# Side-chain swaps in a minibinder for peptidyl-tRNA hydrolase

Peptidyl-tRNA hydrolase is an enzyme that frees tRNA from unfinished peptides. The site studied here centred on a helix with small residues along its exposed face, bordered by hydrophobic patches and several lysines and arginines.

Target sequence: MVLVTRADLKLSKGKLAAQCGHAVMECALRAKKESPRELDRYRREGARKIVCKAADEEALRKILAHAKSAGVIAYLVKDAGHTEIPPGTVTVVGLGPGPRGEIDKITGHLQLMG

Starting design: SEEDYEFIREKGIIFLRALEELLNAAEENGIPISDEIVMRVIDITDEILFAAMDALEELEEEEEEEEEEQ

Co-folded model of the target and the binder:
Amino acid sequence: MVLVTRADLKLSKGKLAAQCGHAVMECALRAKKESPRELDRYRREGARKIVCKAADEEALRKILAHAKSAGVIAYLVKDAGHTEIPPGTVTVVGLGPGPRGEIDKITGHLQLMG
Amino acid sequence: SEEDYEFIREKGIIFLRALEELLNAAEENGIPISDEIVMRVIDITDEILFAAMDALEELEEEEEEEEEEQ
């Protein structure tokens, strides 16, 4: 599963963790319904997660659109606004679980976080 | 059931919000939060979710077996 964050946002570490966790949860729930064999494989292989970064919101939305057209599970996370960041701020896009080759086509050029 | 999965989703969101507040409060009081802790939160999120999913599946299988035994 790949999580893409925004390089142009200065999220606290707590918010970054929560937004990424939200993407993980939604992607896993969708996979349970739509791709249960892919979810089972993901779990058997250790439920691996990779965090990347992209430039801005537009980059995240392009990644979302690419994943949808390729049939890859994807979820766009928006902040609920209980913090200093405005409600509806796009923060993270989650991709997968799914075929690694298809996910790599979408995100393989992005820089890893850390 | 679908209602059980929605309940799990709702509680997961509440859990993540509470964890965010805890970590933010720690940083505000001068306690550093590492990238490792961020990655651990990300990892544990679906581990907890999977445990709940497995429990639901076990209950559904038991119900189906009881119905088939009739």
């Amino acid at each position: 599963m790949v999580l893409v964050t925004r390089a142009d946002l200065k999220l606290s570490k707590g918010k970054l963790a929560a937004q990424c966790g939200h993407a993980v949860m939604e992607c896993a729930l969708r996979a349970k319904k739509e791709s249960p064999r892919e979810l089972d494989r993901y779990r058997r292989e250790g439920a691996r997660k990779i965090v990347c970064k992209a430039a801005d919101e537009e980059a995240l939305r392009k990644i979302l659109a690419h994943a949808k057209s390729a049939g890859v599970i994807a979820y766009l996370v928006k902040d609920a606004g209980h913090t200093e960041i405005p409600p509806g701020t796009v923060t993270v896009v989650g991709l997968g679980p799914g075929p690694r080759g298809e996910i790599d086509k979408i995100t393989g050029h992005l820089q890893l976080m850390g | 059931s679908e209602e059980d999965y929605e309940f799990i989703r709702e509680k997961g969101i509440i859990f993540l919000r509470a964890l965010e507040e805890l970590l933010n409060a720690a940083e505000e009081n001068g306690i550093p939060i590492s990238d490792e802790i961020v990655m651990r939160v990300i990892d544990i999120t679906d581990e907890i979710l999977f445990a709940a999913m497995d429990a639901l599946e076990e209950l559904e299988e038991e119900e189906e077996e009881e119905e088939e035994e009739q």

The 70-residue binder lay against this site with two helices joined by a loop. Each mutant was made from the incumbent, the best design so far, and compared with it. Every structure, gain, loss and tie described here was computed, not measured.

## The central target helix and its flanks

The first mutant, D35E+V38I+D43E, ranked level with the starting design, which remained the incumbent. Both acids in the binder's second helix grew longer and lost their salt bridges, E35 to target K13 and E43 to target K49. I38 still lay against target L16 and A17 but traded K13 for M113. Either those bridges contributed little or other changes offset their loss.

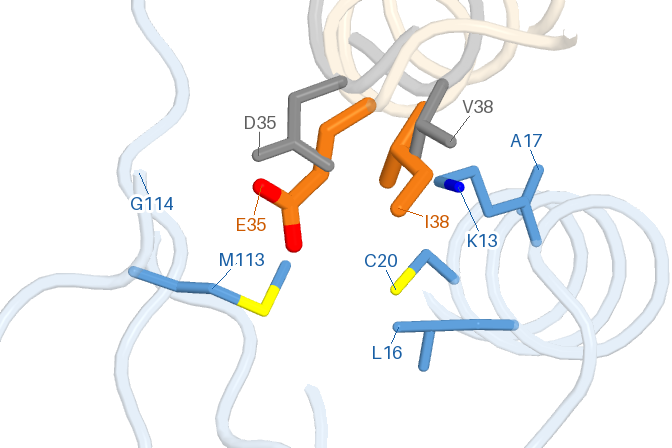
V38I and D35E near target K13, L16, A17 and M113, with old side chains in gray, new ones in orange and target residues in blue. Dashes in these pictures mark polar contacts in a single prediction; the description keeps to bonds found in a majority of the models.

L16M+V41Y+D54P underperformed in silico. Binder M16 kept target G21 but exchanged H22 for A18, while Y41 lost the valine's contact with target A17. P54 gave up the salt bridge to target R43. Proline also lacks the backbone NH that a helix needs, making it a plausible culprit, though it was not tested alone.

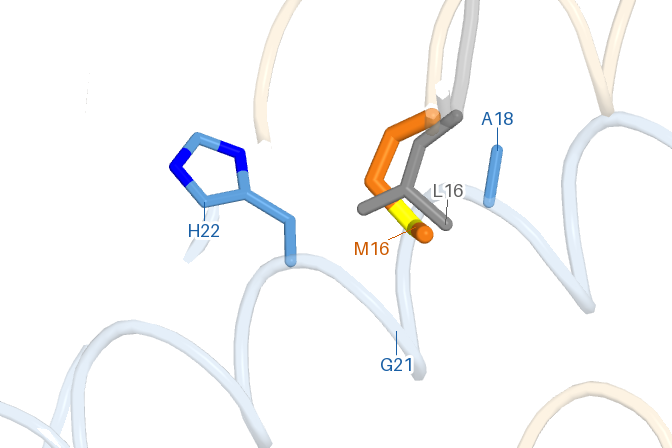
L16M beside target A18, G21 and H22.

E2D+I33V+V41A ranked better and became the incumbent. Binder D2 formed a salt bridge with target K33, which the glutamate had only grazed. V33 kept the loop against target K13, and A41 drew back from target A17. Elsewhere, binder E20 and N24 gained hydrogen bonds to target T83 and the G14 backbone, respectively, although E20 also came near the like-charged target E84. The smaller side chains may have let the binder settle differently, but no single swap could be credited.

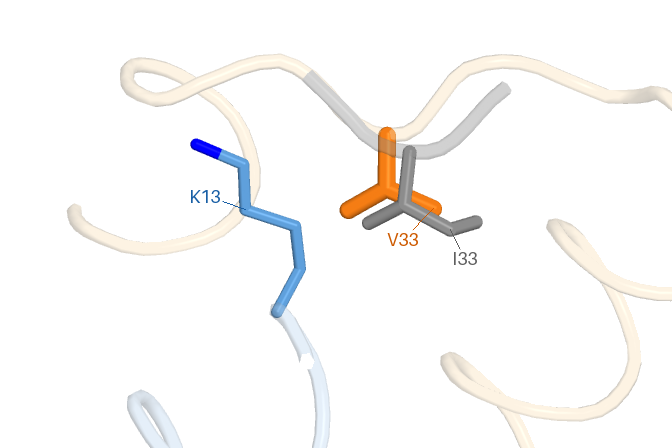
I33V next to target K13.

## Binder position 42 and the connecting loop

I42S made no appreciable difference to the ranking and was not kept. The isoleucine had rested on target A17, C20 and K49, whereas serine reached only K49. Binder V38 picked up C20, and the V33 backbone gained a hydrogen bond to target K13. Those adjustments may explain why a well-placed hydrophobic side chain could be spared.

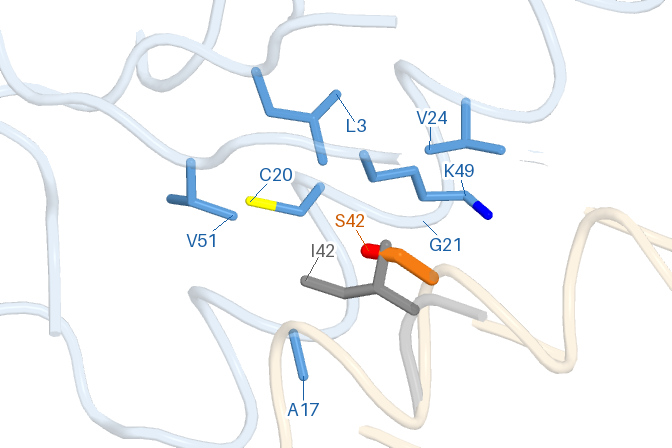
I42S among target A17, C20, G21, V24 and K49.

With E27R+I42Q+L49E, the design ranked far worse. The complex could not be modelled reliably, so only the old contacts offered clues. Binder E27 had lain beside target K13, where arginine would bring positive charges together. L49 had covered target M25 and L29, a greasy surface ill suited to glutamate. Q42 was polar too, but after the tie with serine, polarity there seemed an insufficient explanation.

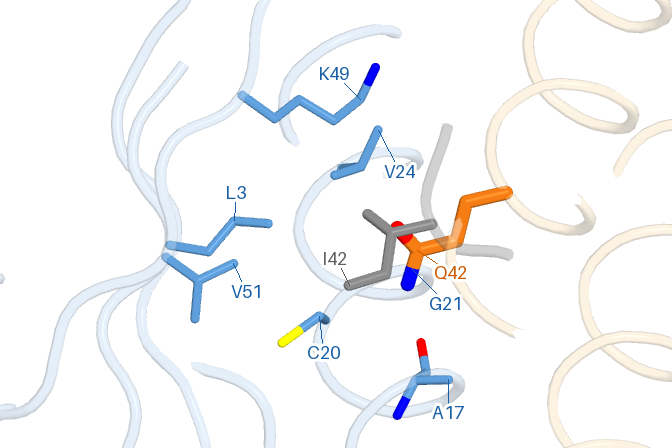
I42Q, with the mutant overlaid on the incumbent's pose, near target A17, C20 and K49.

The single swap V33A ranked worse. Alanine still touched target K13, but binder E27 lost its contact with that lysine, and binder I42 shifted from target A17 towards L3. A methyl group was probably too little to hold this corner of the interface as valine had.

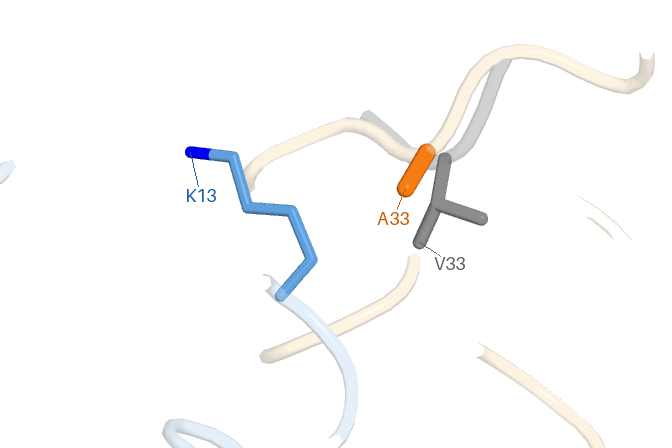
V33A beside target K13.

V38Q+I42F+L49M also underperformed in silico. Binder Q38 hydrogen-bonded to the target K13 backbone but abandoned the valine's hydrophobic contacts with target L16 and A17, and binder D35 lost its salt bridge to K13. F42 kept the isoleucine's partners and added target L3, while M49 preserved the leucine's. An added hydrogen bond and a larger ring did not make a better design, perhaps because the nonpolar cover at position 38 was worth more.

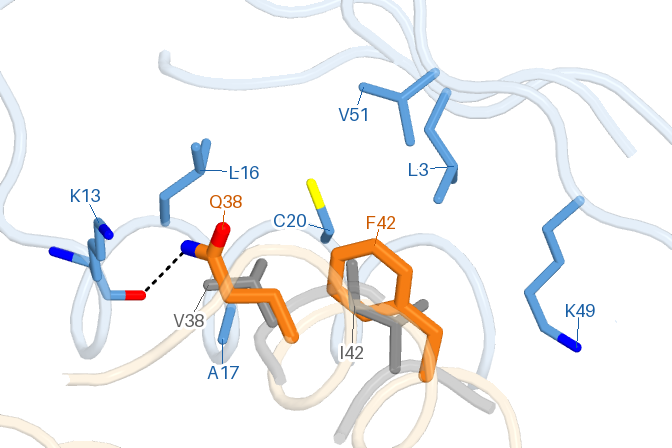
I42F and V38Q near target L3, K13, L16, A17, C20 and K49.

## Around target K13, G14 and M25

L23E+E27D+L49Y ranked far below the incumbent. Binder E23 gained a hydrogen bond to the target G14 backbone, but binder N24 lost its own, and E20 lost its bond to target T83. The shorter D27 no longer reached target K13, and Y49 held target M25 without L29. Placing a charge against a glycine may also have been costly, since a carboxylate must shed water to sit there.

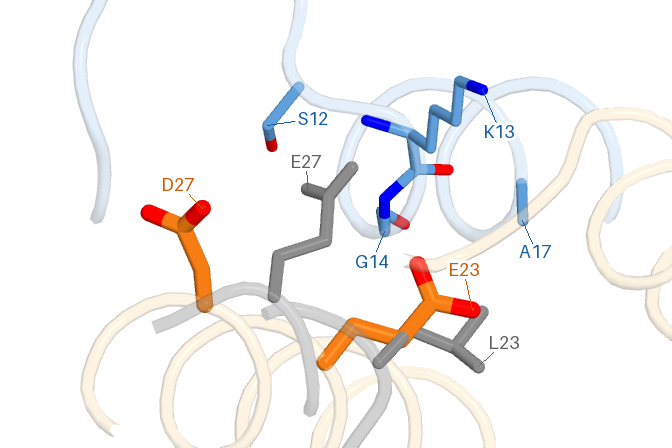
L23E and E27D near target S12, K13, G14 and A17.

L23I+D43L+M53E likewise underperformed by a wide margin. Binder I23 touched target K13 as well as G14, and L43 replaced the salt bridge to target K49 with a nonpolar contact. E53 all but left target L29 and K32, which the methionine had covered. Although glutamate could in principle pair with K32, no bridge formed, so the lost hydrophobic contact was one likely cost.

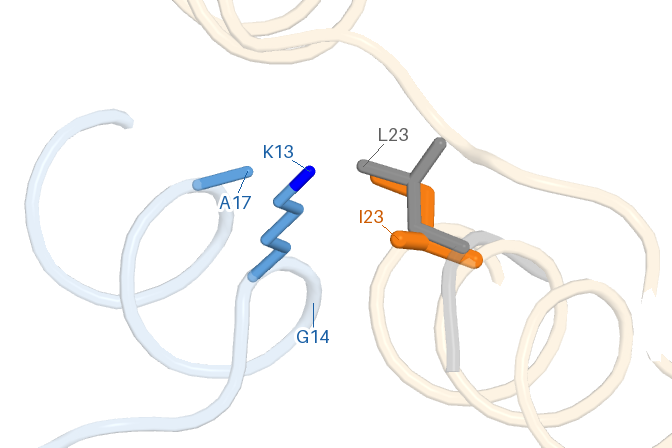
L23I beside target K13, G14 and A17.

I8L+D35W+T45F outperformed the incumbent in silico and took its place. Binder W35 gave up the aspartate's salt bridge to target K13 and spread across target L16, V51, M113 and G114. F45 kept the threonine's contact with target G21 and extended to M25, a natural fit because glycine leaves room for a ring and methionine sits well against one. L8 merely brushed target L29. The aromatic residues probably helped by burying more nonpolar surface, although their shares could not be separated.

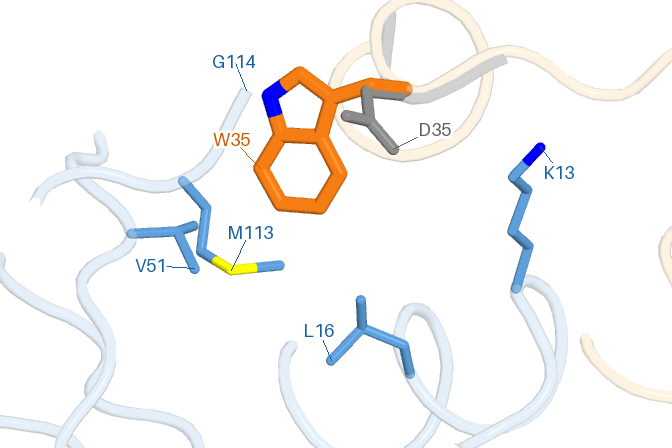
D35W among target K13, L16, V51, M113 and G114.

## From the loop to the charged rim

V33Q+I42H+D54Y ranked far worse than this new incumbent. Binder Q33 stayed against target K13, but the loop's backbone hydrogen bond to it disappeared. H42 bonded to the target A17 backbone while losing target K49, and Y54 scarcely reached target R43, the aspartate's salt-bridge partner. Disturbing both ends of the interface may have outweighed the new bond in the middle.

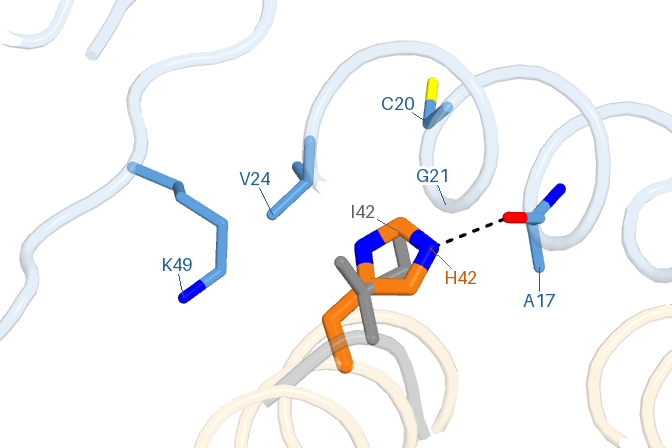
I42H near target A17, C20, G21, V24 and K49.

R9K+F45M+D54Q underperformed in silico. Binder K9 retained the salt bridge to target E26 and the contact with L29, and added M25, so it looked like a mild change. M45 stayed over target G21 but moved from M25 to V24, and neutral Q54 made no lasting contact with the target. Losing the ring on M25 or the charge pair with target R43 seemed the likelier cause.

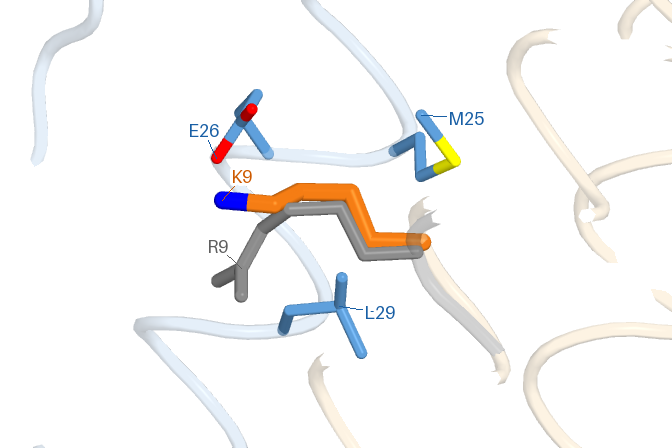
R9K beside target M25, E26 and L29.

For L16Q+E20Y+F50E, the ranking was again worse. Binder Q16 kept target A18, G21 and H22 as neighbours but put an amide against them. Y20 traded the salt bridge to target K15 for a hydrogen bond to target E84, removing a clash of like charges. E50 touched only target R43, whereas phenylalanine had also covered L39 and Y42, and binder D54 lost its bridge to R43. Relieving the repulsion apparently could not compensate for the other changes.

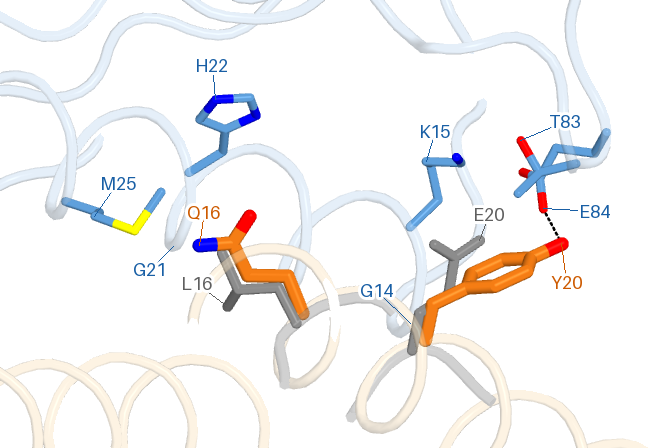
E20Y and L16Q near target G14, K15, G21, H22, T83 and E84.

## Target K49 and the basic edge

D46T ranked better, and this mutant became the incumbent. The binder's aspartate had formed a salt bridge with target K49. Threonine kept a hydrogen bond to that lysine and added contact with target V24, with no changes elsewhere. Because the swap was made alone, the gain belonged to it. The likely reason was that this spot was partly polar and partly greasy, suiting a hydroxyl and a methyl group better than a full charge.

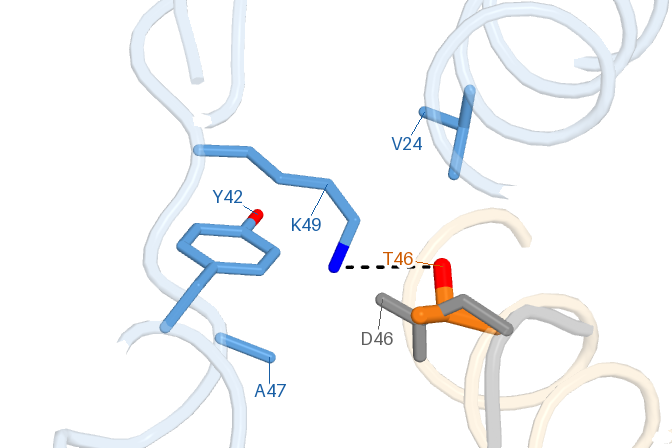
D46T among target V24, Y42, A47 and K49.

D43L+D54A+E57K fell behind the incumbent in the ranking. These binder swaps removed the salt bridges to target K49, R43 and K32, respectively, and K57 set a positive charge close to K32. Binder F50 and M53 gained contact with target A28, but that was seemingly a poor return for stripping the acids from a basic edge.

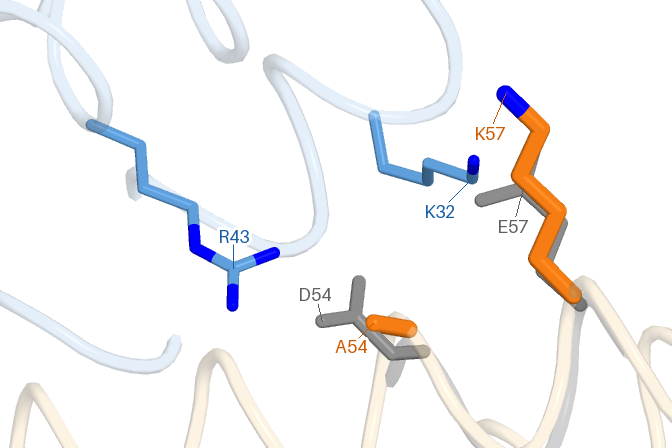
E57K and D54A beside target K32 and R43.

## The first binder helix, opposite target H22

I13L ranked about even, so the incumbent stayed. Leucine touched target H22 and M25 just as the binder's isoleucine had, and nothing else shifted. The position appeared indifferent to where this hydrophobic side chain branched.

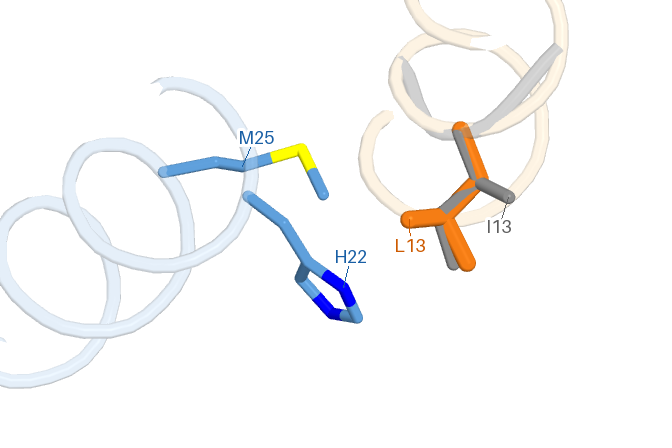
I13L next to target H22 and M25.

L16Q+E20Q+V33Y underperformed heavily in silico. Binder Q16 added a hydrogen bond to the target G21 backbone, and Y33 preserved the loop's contacts with target K13. Q20 escaped the repulsion from target E84 but lost the salt bridge to target K15. That loss and an amide in place of leucine may both have hurt, yet the contacts did not explain so large a drop.

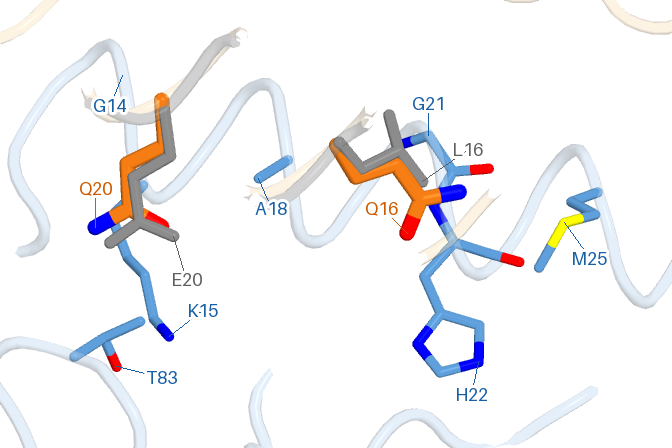
E20Q and L16Q near target G14, K15, A18, G21, H22 and T83.

## The whole interface

The best design overall carried E2D+I8L+I33V+D35W+V41A+T45F+D46T. It ranked far better than the start, and its interface was predicted with confidence.

Final design: SDEDYEFLREKGIIFLRALEELLNAAEENGIPVSWEIVMRAIDIFTEILFAAMDALEELEEEEEEEEEEQ

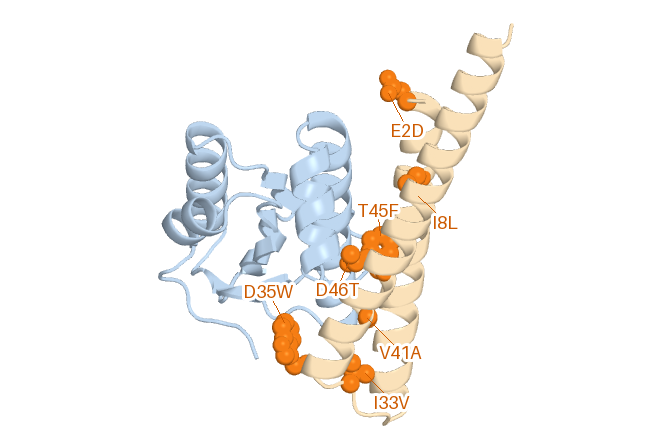
The final complex, with the target in pale blue, the binder in pale orange and side chains that differ from the start as orange spheres.

The predictions favored broad nonpolar cover of the central target helix and its neighbouring patches. Binder W35 lay over target L16, V51 and M113, and F45 over target G21 and M25, two rings that arrived together. Binder L16, L23, V38, L49, F50 and M53 supplied much of the remaining cover, and every mutant that put a polar residue at one of these positions ranked worse, always alongside other swaps.

Single swaps gave the firmest guidance. The predictions preferred threonine to aspartate at binder position 46, between target V24 and K49, and valine to alanine at loop position 33, against target K13. Position 13 accepted leucine or isoleucine, and position 42 tolerated serine, although mutants with glutamine, histidine or phenylalanine there fared worse.

Around the rim, the predictions favored complementary charges: binder R9 opposite target E26, and binder E20, E27, D54 and E57 opposite target K15, K13, R43 and K32, respectively. Salt bridges were not all essential, since those at binder positions 35 and 46 were lost in improved designs. The changes to avoid, judging from the grouped swaps, were positive charges facing the target's lysines, proline within a helix, and hydrogen bonds gained at the expense of broad hydrophobic contact.